Researcher: The target is deoxynucleoside kinase from Thermotogota: MGKMIVFAGNVGSGKTTIARALADALGFEIHFESVSDNPFLEDFYHNQRKWAYHLQTFFLIHRFTALKEAMEKGSNIVFDRSIYEDAEIFARNLYETGKMEKREFETYLDMFYSMIKYIPHPDLLVFIDADIDTILARIRKRGRNMELEVPIAYWQQLANLYDSWISRYDYSPVYRIDAKFVDIERYPDHLDKIVSDVKRILKI

The starting nanobody, numbered sequentially along its chain, is: QVQLVESGGGLVRTGGSLRLSCAASGSSFRILLAKWYRQAPGLQREWIATISSNKYASYASSVEGRFTGSRENEETVYLYLNNLEPEDTAVYYCEVLLYDLLFFYWGQGTQVTVSS

Here is the predicted structure of the unmutated complex.
């Protein structure tokens, strides 16, 4: 059975860049959470409260199926994002912002926890920790339109969800990368350290 | 670093074709769904297409059969404009739902001009 590394991190954190580079350096396959066809997306656009549960349930099933098929292959794998974030960040965010009612969210979580019993846990979670100031500084350099479309309070809510989830996560070791001090595109030595640390943790 | 950019507009003759694209900056942003709108001078903004994937797309009756949405990856949505007529002259906008934020963003627009 191959090694499975799962990446997590807020948007704008540099997660995908690091995930690709790590997979290449280790000779691991990389799996992006694909944009699968979701038949509820247009309905969700028009009425998020009515359709959030349907949307998230479709993603949950798709993510589980893709993960299970990849694990049955037996290769060493890096996941850029995973079923864990779909449940603990994105579905939970929809519930906390009133787009999913309590019984819908509780049912969703019951499905998630029941489903992950049928897959191996990750060998490592790599968490790209980017504070709000770092994310917002990157966005502000690009223009004010982004600031008008996503309130600071929403960014804080996402950050709080990640902090809470990471504090509760106990399925594997967690390797935390502070995005404020890591830029593998400008400083290749940053990647070398990440690769070395990950090899040590995974004993490979 | 999310920046939504429409591109591919320009001047084309009647019967011509253009390909518009809508992309979010940064490889960490993935587009779940894009809606295309257009606004001709002096008119209200008009919905013309909704594209989530090559499988799930819908079109306004005014463009159905001539315009086709498509995707080659999760970061860009294309709208192919075929058999263009002068009445298609407008600024074309996309609005996207980003997977990582579950939030909607508008682009700045791209001008399409169709000459006789």
């Amino acid at each position: 059975m191959g090694k499975m590394i799962v990446f997590a991190g807020n948007v704008g954190s540099g997660k995908t860049t690091i995930a690709r580079a790590l997979a290449d350096a280790l000779g691991f396959e990389i799996h992006f959470e694909s944009v699968s066809d979701n038949p509820f997306l247009e309905d969700f656009y028009h009425n998020q409260r009515k359709w959030a549960y349907h949307l998230q349930t479709f993603f949950l099933i798709h993510r589980f199926t893709a993960l299970k098929e990849a694990m049955e292959k037996g290769s060493n794998i890096v996941f850029d994002r995973s079923i864990y974030e779909d449940a603990e960040i994105f579905a939970r965010n929809l519930y906390e912002t009133g787009k999913m009612e309590k019984r819908e969210f509780e049912t969703y979580l019951d499905m998630f926890y029941s489903m992950i019993k049928y897959i191996p846990h990750p060998d490592l979670l790599v968490f790209i920790d980017a504070d709000i100031d770092t994310i917002l500084a990157r966005i502000r350099k690009r223009g004010r339109n982004m600031e008008l479309e996503v309130p600071i309070a929403y960014w804080q809510q996402l950050a709080n969800l990640y902090d809470s989830w990471i504090s509760r996560y106990d399925y594997s070791p967690v390797y935390r990368i502070d995005a404020k001090f890591v830029d593998i595109e400008r400083y290749p030595d940053h990647l070398d350290k990440i690769v070395s640390d990950v090899k040590r943790i995974l004993k490979i | 670093q999310v920046q939504l950019v429409e591109s591919g507009g320009g001047l084309v003759r009647t019967g011509g074709s253009l390909r518009l694209s809508c992309a979010a900056s940064g490889s960490s942003f993935r587009i779940l769904l894009a809606k295309w709108y257009r606004q001709a001078p002096g008119l209200q903004r008009e919905w013309i297409a909704t594209i989530s994937s090559n499988k799930y797309a819908s079109y306004a009756s005014s463009v159905e059969g001539r315009f086709t949405g498509s995707r080659e990856n999760e970061e860009t949505v294309y709208l192919y404009l075929n058999n263009l007529e002068p009445e298609d002259t407008a600024v074309y906008y996309c609005e996207v739902l980003l997977y990582d934020l579950l939030f909607f963003y508008w682009g700045q627009g791209t001008q399409v001009t169709v000459s006789s």

Modeller: All structures and binding outcomes here are computational estimates, and none has been measured.

Researcher: How does S52T/S53K/L101V compare with the starting design?

Modeller: It is expected to hurt. Originally, binder Ser52 lies against target Leu41, and Ser53 hydrogen-bonds to target Asp37. In CDR3, Leu101 touches the target's Val11 and Trp155, while its backbone bonds to Tyr154. Valine has less reach, but the variant has no reliable placement, so the cause is unclear.

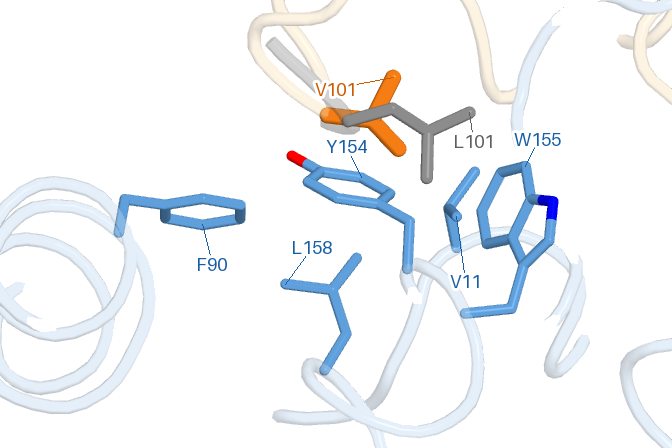
L101V near target Val11, Tyr154 and Trp155, with the old side chain gray, the new one orange and target residues blue. These views use one predicted model apiece and draw its polar contacts as dashes; some don't hold up in repeat predictions, and the text doesn't count them.

Researcher: What about F29Y/K35F/L101M?

Modeller: It comes out behind in the prediction. The starting binder's Phe29 rests on target Val11, and its Lys35 on target Tyr45. The edits add a hydroxyl, remove a charge and make position 101 more flexible, but the binding geometry is too uncertain to show which matters.

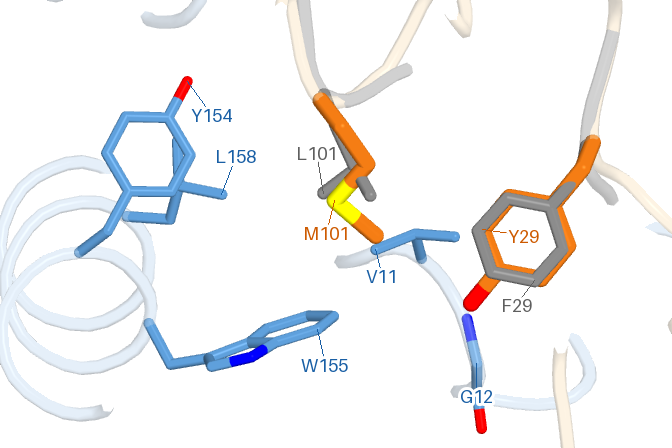
L101M and F29Y, overlaid on the earlier pose, near target Val11, Gly12 and Trp155.

Researcher: And L33W/K35R/L101P?

Modeller: The calculation disfavors it. Binder Leu33 normally sits against target Leu41 and Glu42. Tryptophan and arginine need more room, and proline restricts the CDR3 backbone. These are only possible explanations, since no dependable pose emerges.

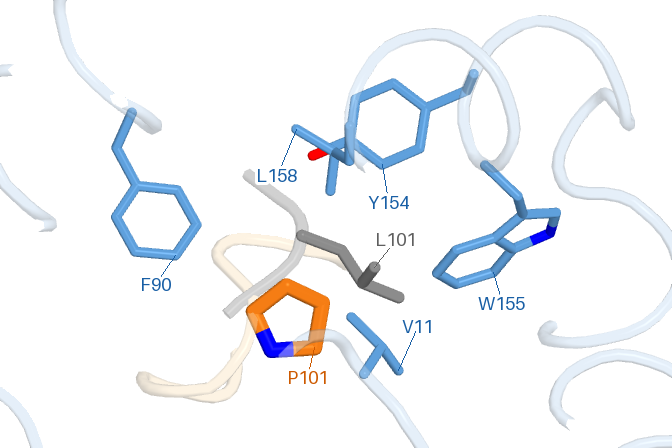
L101P near target Val11, Tyr154 and Trp155.

Researcher: What does Y56W/S58K/Y99I do?

Modeller: It is expected to hurt. In the starting CDR2, Tyr56 covers target Asp37, Asn38 and Pro39, while Ser58 grazes target Glu42. Binder Tyr99 hydrogen-bonds to target Asp86, which an isoleucine side chain cannot do. The variant's placement is uncertain, so no single edit can be blamed.

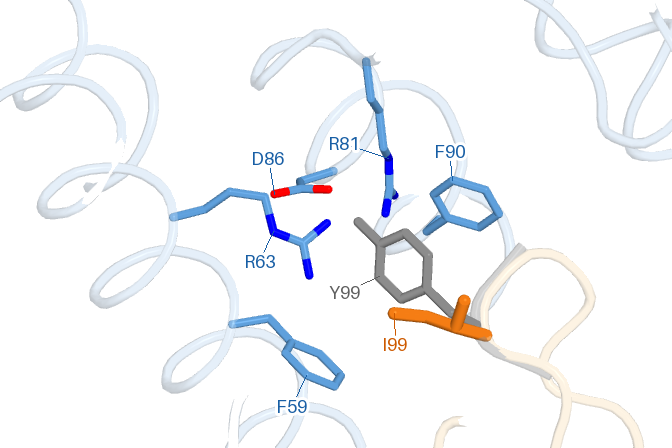
Y99I near target Arg81, Asp86 and Phe90.

Researcher: How about S28N/L32K/L97I?

Modeller: It falls behind in the prediction, again without a trustworthy pose. Binder Ser28 originally only brushes the target, but Leu32 meets target Val35 and Leu41, and Leu97 meets target Phe44. Putting lysine's charge among those nonpolar side chains could be costly.

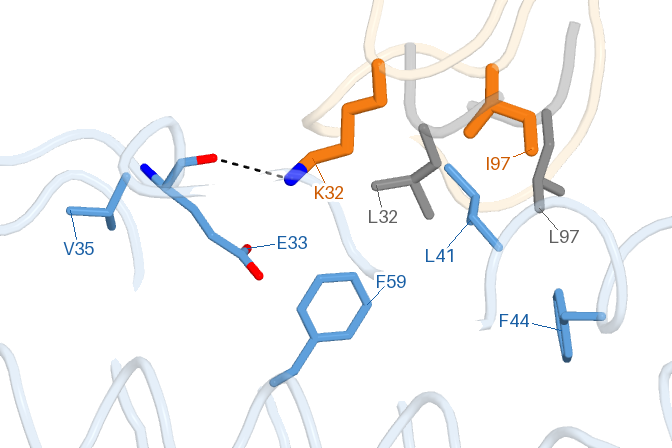
L32K and L97I near target Val35, Leu41 and Phe44.

Researcher: What happens with S58H alone?

Modeller: The prediction is essentially unchanged. Histidine reaches far enough to hydrogen-bond to target Glu42, perhaps gaining little because water competes for the same groups. The starting design remains the incumbent.

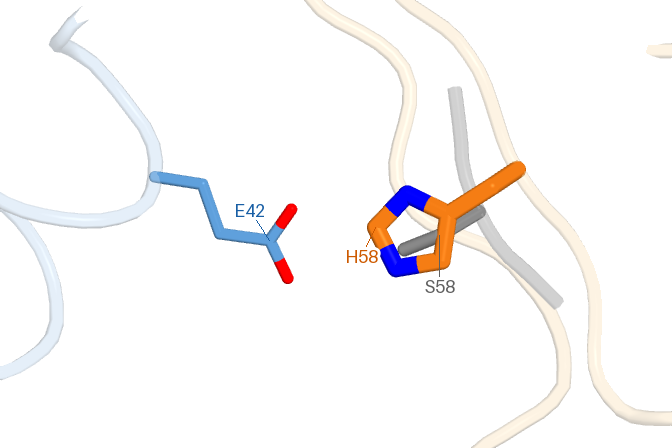
S58H beside target Glu42.

Researcher: And S28D alone?

Modeller: It is expected to help, and becomes the incumbent. In CDR1, serine only skims target Val11, Gly12 and Thr16. Aspartate hydrogen-bonds to the target backbone at Gly12, Ser13, Gly14 and Thr16, and to Thr16's side chain. This stretch has the familiar sequence of a kinase's phosphate-binding loop, whose backbone NH groups cradle negative charge. The carboxylate probably exploits that arrangement, and here the gain belongs to one edit.

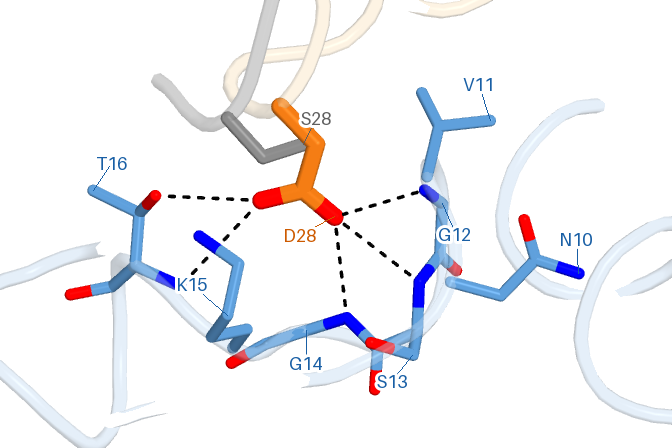
S28D beside the target stretch from Asn10 to Thr16.

Researcher: With Asp28 in place, how does Y56F/L101F/F103L fare?

Modeller: It is disfavored by the calculation. Binder Phe56 keeps the tyrosine's contacts. Phe101 gains target Val150 and Pro151 but gives up Trp155 and the backbone bond to Tyr154. Binder Phe103 spans the target's Val150, Pro151 and Tyr154, whereas leucine retains only Pro151. The reshuffled CDR3 may fit this hydrophobic patch less well.

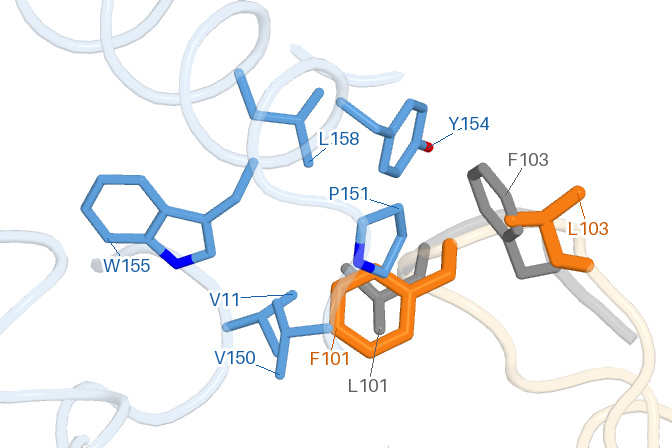
L101F and F103L near target Val150, Pro151, Tyr154 and Trp155.

Researcher: What about L32M/S53N/S58K?

Modeller: It comes out ahead in the prediction and is the new incumbent. Binder Met32 keeps target Val35 and Leu41 and trades Phe44 for Leu55 and Phe59, plausibly because its flexible chain reaches further. Asn53 adds a hydrogen bond to the backbone of target Ser36, which serine merely touches in the previous incumbent. Lys58 forms a salt bridge with target Glu42. Any of these could contribute, and Lys58's presence in an earlier disfavored design shows that it is no guarantee.

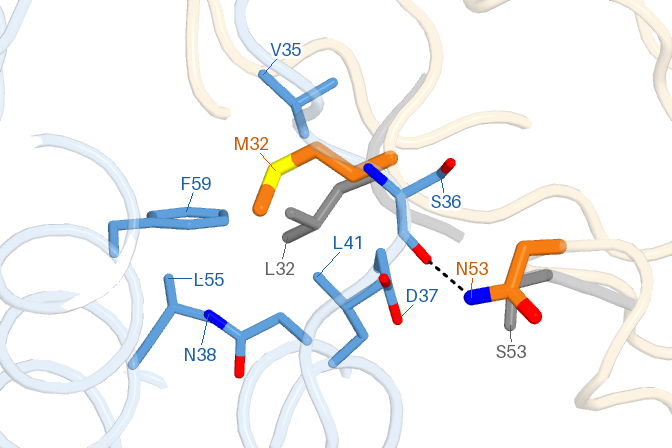
L32M and S53N near target Val35, Ser36, Leu41, Leu55 and Phe59.

Researcher: Building on that, what does R30Y/D100G/F104I do?

Modeller: The calculation favors it, so it takes over as incumbent. Binder Arg30 bonds to the backbone of target Glu33 but sits close to the like charge of target Arg81. Tyrosine instead lies against Arg81 and hydrogen-bonds to target Thr16. Gly100 surrenders aspartate's salt bridge with Arg81, and its backbone bonds to target Tyr154 in place of binder Leu101's. Ile104 preserves phenylalanine's contact with target Tyr45. Relieved repulsion and a more pliable CDR3 may outweigh the lost bridge, though the edits cannot be separated.

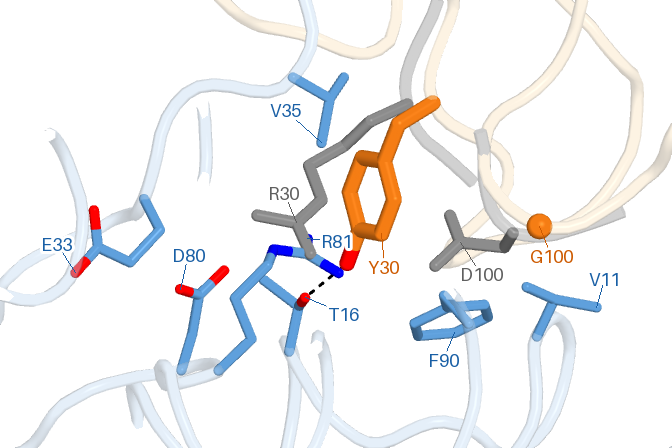
R30Y and D100G near target Val11, Thr16, Glu33 and Arg81.

Researcher: How does D28E/M32W/K58P compare?

Modeller: It is expected to hurt badly. Binder Glu28 still bonds to the backbone of target Lys15 and Thr16, but loses aspartate's bonds to Gly14 and the Thr16 side chain, suggesting that the longer acid fits less neatly. Pro58 abandons the salt bridge with target Glu42. Trp32 adds target Phe44 and Leu55, yet the extra contact does not rescue the design.

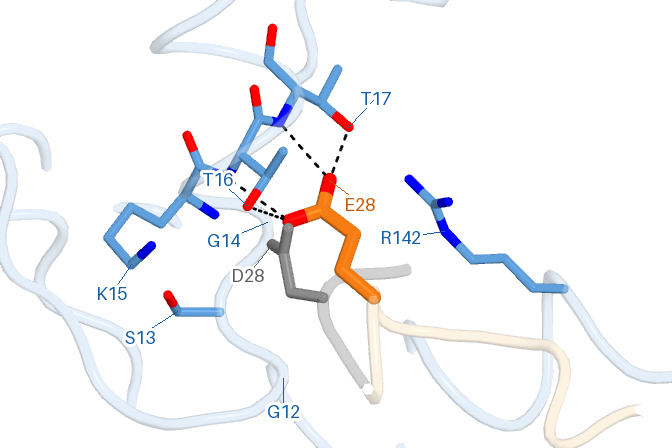
D28E beside target Gly14, Lys15 and Thr16.

Researcher: And Y56R/L102W/F103L?

Modeller: It comes out level with the incumbent in the prediction and is not kept. Binder Arg56 swaps contact with target Pro39 for a salt bridge with Asp37. Trp102 keeps leucine's contact with target Leu94 and backbone bond to Gln48, while exchanging Thr97 and Tyr154 for Phe44, Gln56 and Phe90. Leu103 lets go of target Pro151, and CDR2 loosens around target Ser36. Gains and losses may cancel.

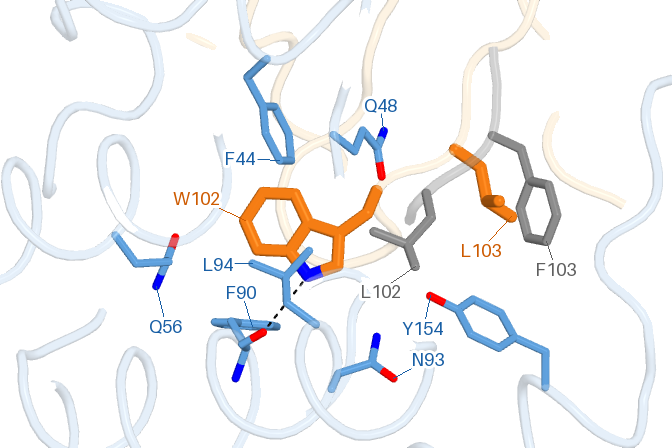
L102W and F103L near target Phe44, Gln48, Phe90, Leu94 and Tyr154.

Researcher: What if it is A57P/L102W/F103L instead?

Modeller: The calculation again sees little difference, so the incumbent stays. Neither alanine nor proline at binder position 57 has a lasting target contact. Trp102 settles as before, while Leu103 only grazes target Val150 and Tyr154. The larger residue at 102 may be offsetting the smaller one at 103.

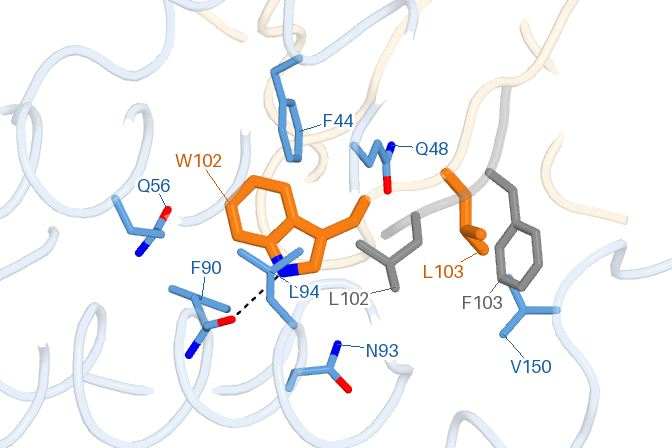
L102W and F103L near target Phe44, Phe90, Leu94 and Val150.

Researcher: What about F29Y/M32I/L101I?

Modeller: It comes out far behind in the prediction. Binder Tyr29 loses phenylalanine's contact with target Ile139. Ile32 keeps target Leu41 but misses Val35 and Phe59. Ile101 trades packing against target Tyr154 for a backbone bond to it. Binder Tyr30 also loses target Thr16 and Arg81, so poorer seating of CDR1 is a plausible cause.

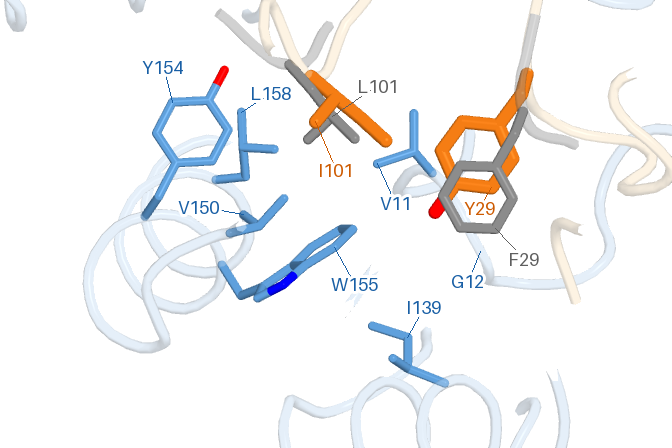
L101I and F29Y near target Val11, Ile139, Tyr154 and Trp155.

Researcher: How does Y30F/K35V/V96F fare?

Modeller: It is disfavored by the calculation. Binder Phe30 still lies against target Arg81 but lacks the hydroxyl that bonds to Thr16. Val35 in the binder keeps target Tyr45 while forfeiting lysine's salt bridge with Glu42 and hydrogen bond to His46. Phe96 finds no stable contact, where valine brushes target Tyr45. The missing polar links probably matter.

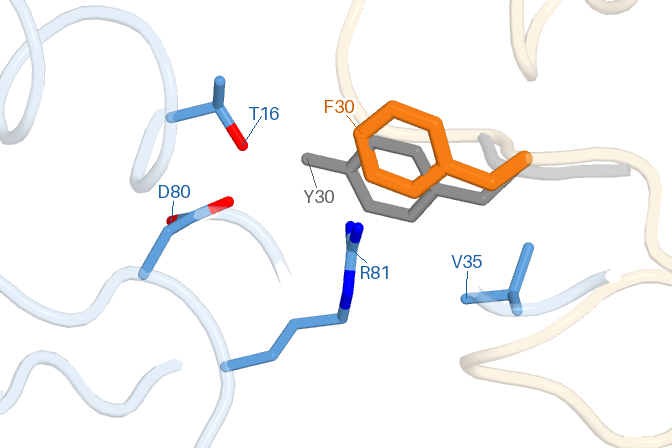
Y30F near target Thr16 and Arg81.

Researcher: And Y30P/Y56V/Y99N?

Modeller: That is expected to hurt. Binder Pro30 touches target Val35 in place of Thr16 and Arg81, and Val56 no longer reaches target Pro39. Asn99 keeps target Val35 but loses Arg81, Phe90 and the bond to Asp86. The small replacements seem unable to fill the space the tyrosine rings occupy.

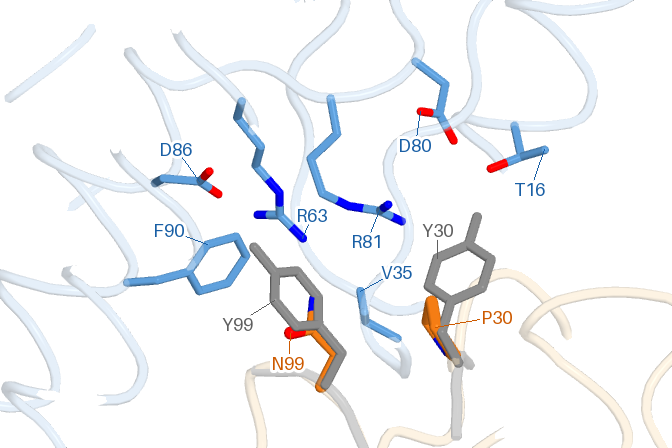
Y99N and Y30P near target Thr16, Arg81, Asp86 and Phe90.

Researcher: What does F29L/S52A/Y99F do?

Modeller: It is expected to make little difference. Binder Leu29 keeps target Ile139 but leaves Val11 and Gly12, and Ala52 loses serine's hydrogen bonds with target Ser36. Phe99 drops the bond to target Asp86 while keeping Val35, Arg81 and Phe90, suggesting that the ring matters more than its hydroxyl. New bonds from the binder's N-terminus to target Arg144 and Leu148 may also compensate. The incumbent stays.

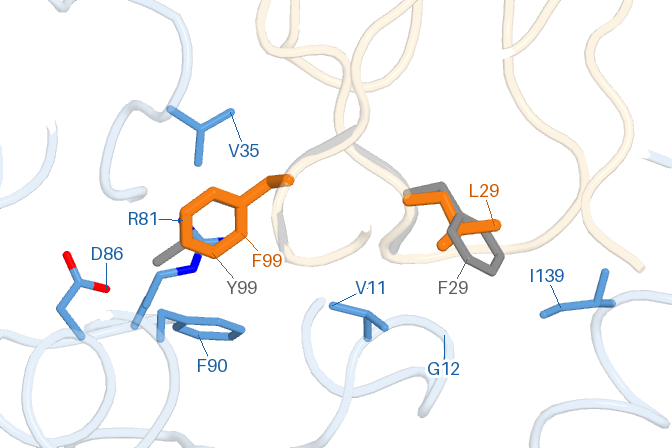
Y99F and F29L near target Val11, Arg81, Asp86, Phe90 and Ile139.

Researcher: Which design is best overall?

Modeller: The one carrying S28D/R30Y/L32M/S53N/S58K/D100G/F104I. It comes out far ahead of the start in the prediction, with a confidently modelled interface.

Its sequence is: QVQLVESGGGLVRTGGSLRLSCAASGSDFYIMLAKWYRQAPGLQREWIATISNNKYAKYASSVEGRFTGSRENEETVYLYLNNLEPEDTAVYYCEVLLYGLLFIYWGQGTQVTVSS

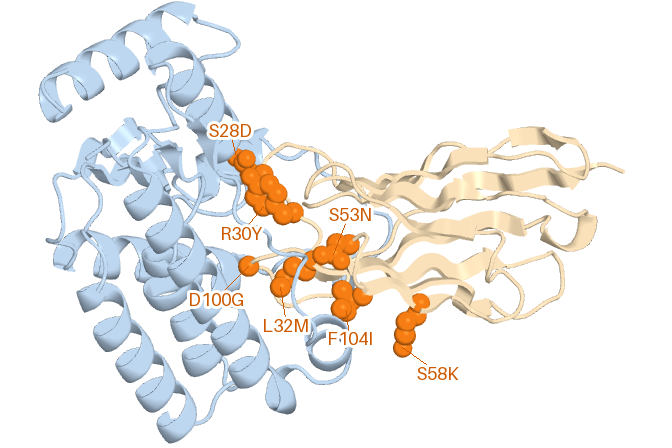
The whole final complex, with the target pale blue, the binder pale orange and side chains that differ from the start as orange spheres.

Researcher: So what does this target want from a binder?

Modeller: The predictions most clearly favor a short acid, Asp28, against the target backbone around Gly14 to Thr16. The other gains come from grouped edits, so their attribution is less certain. In CDR1, the favored design has a neutral Tyr30 between target Thr16 and Arg81, and a flexible, nonpolar Met32 reaching target Val35, Leu41 and Phe59. Binder Lys35 and Lys58 pair with target Glu42, while Asn53 bonds to target Ser36.

In CDR3, the predictions favor an aromatic ring at 99 against target Arg81 and Phe90, glycine at 100, and hydrophobic side chains at 101 to 104. Those cover the target's Val11, Tyr45, Leu94, Val150, Tyr154 and Trp155. Every design replacing binder Leu101 is disfavored, though always alongside other edits, while position 102 appears to tolerate tryptophan when 103 is leucine.

The predictions argue against combinations that lengthen the acid at 28, put charge, bulk or branching at 32, remove Lys35, or strip the rings from 30 and 99. An added hydrogen bond or a larger side chain does not by itself promise better predicted binding.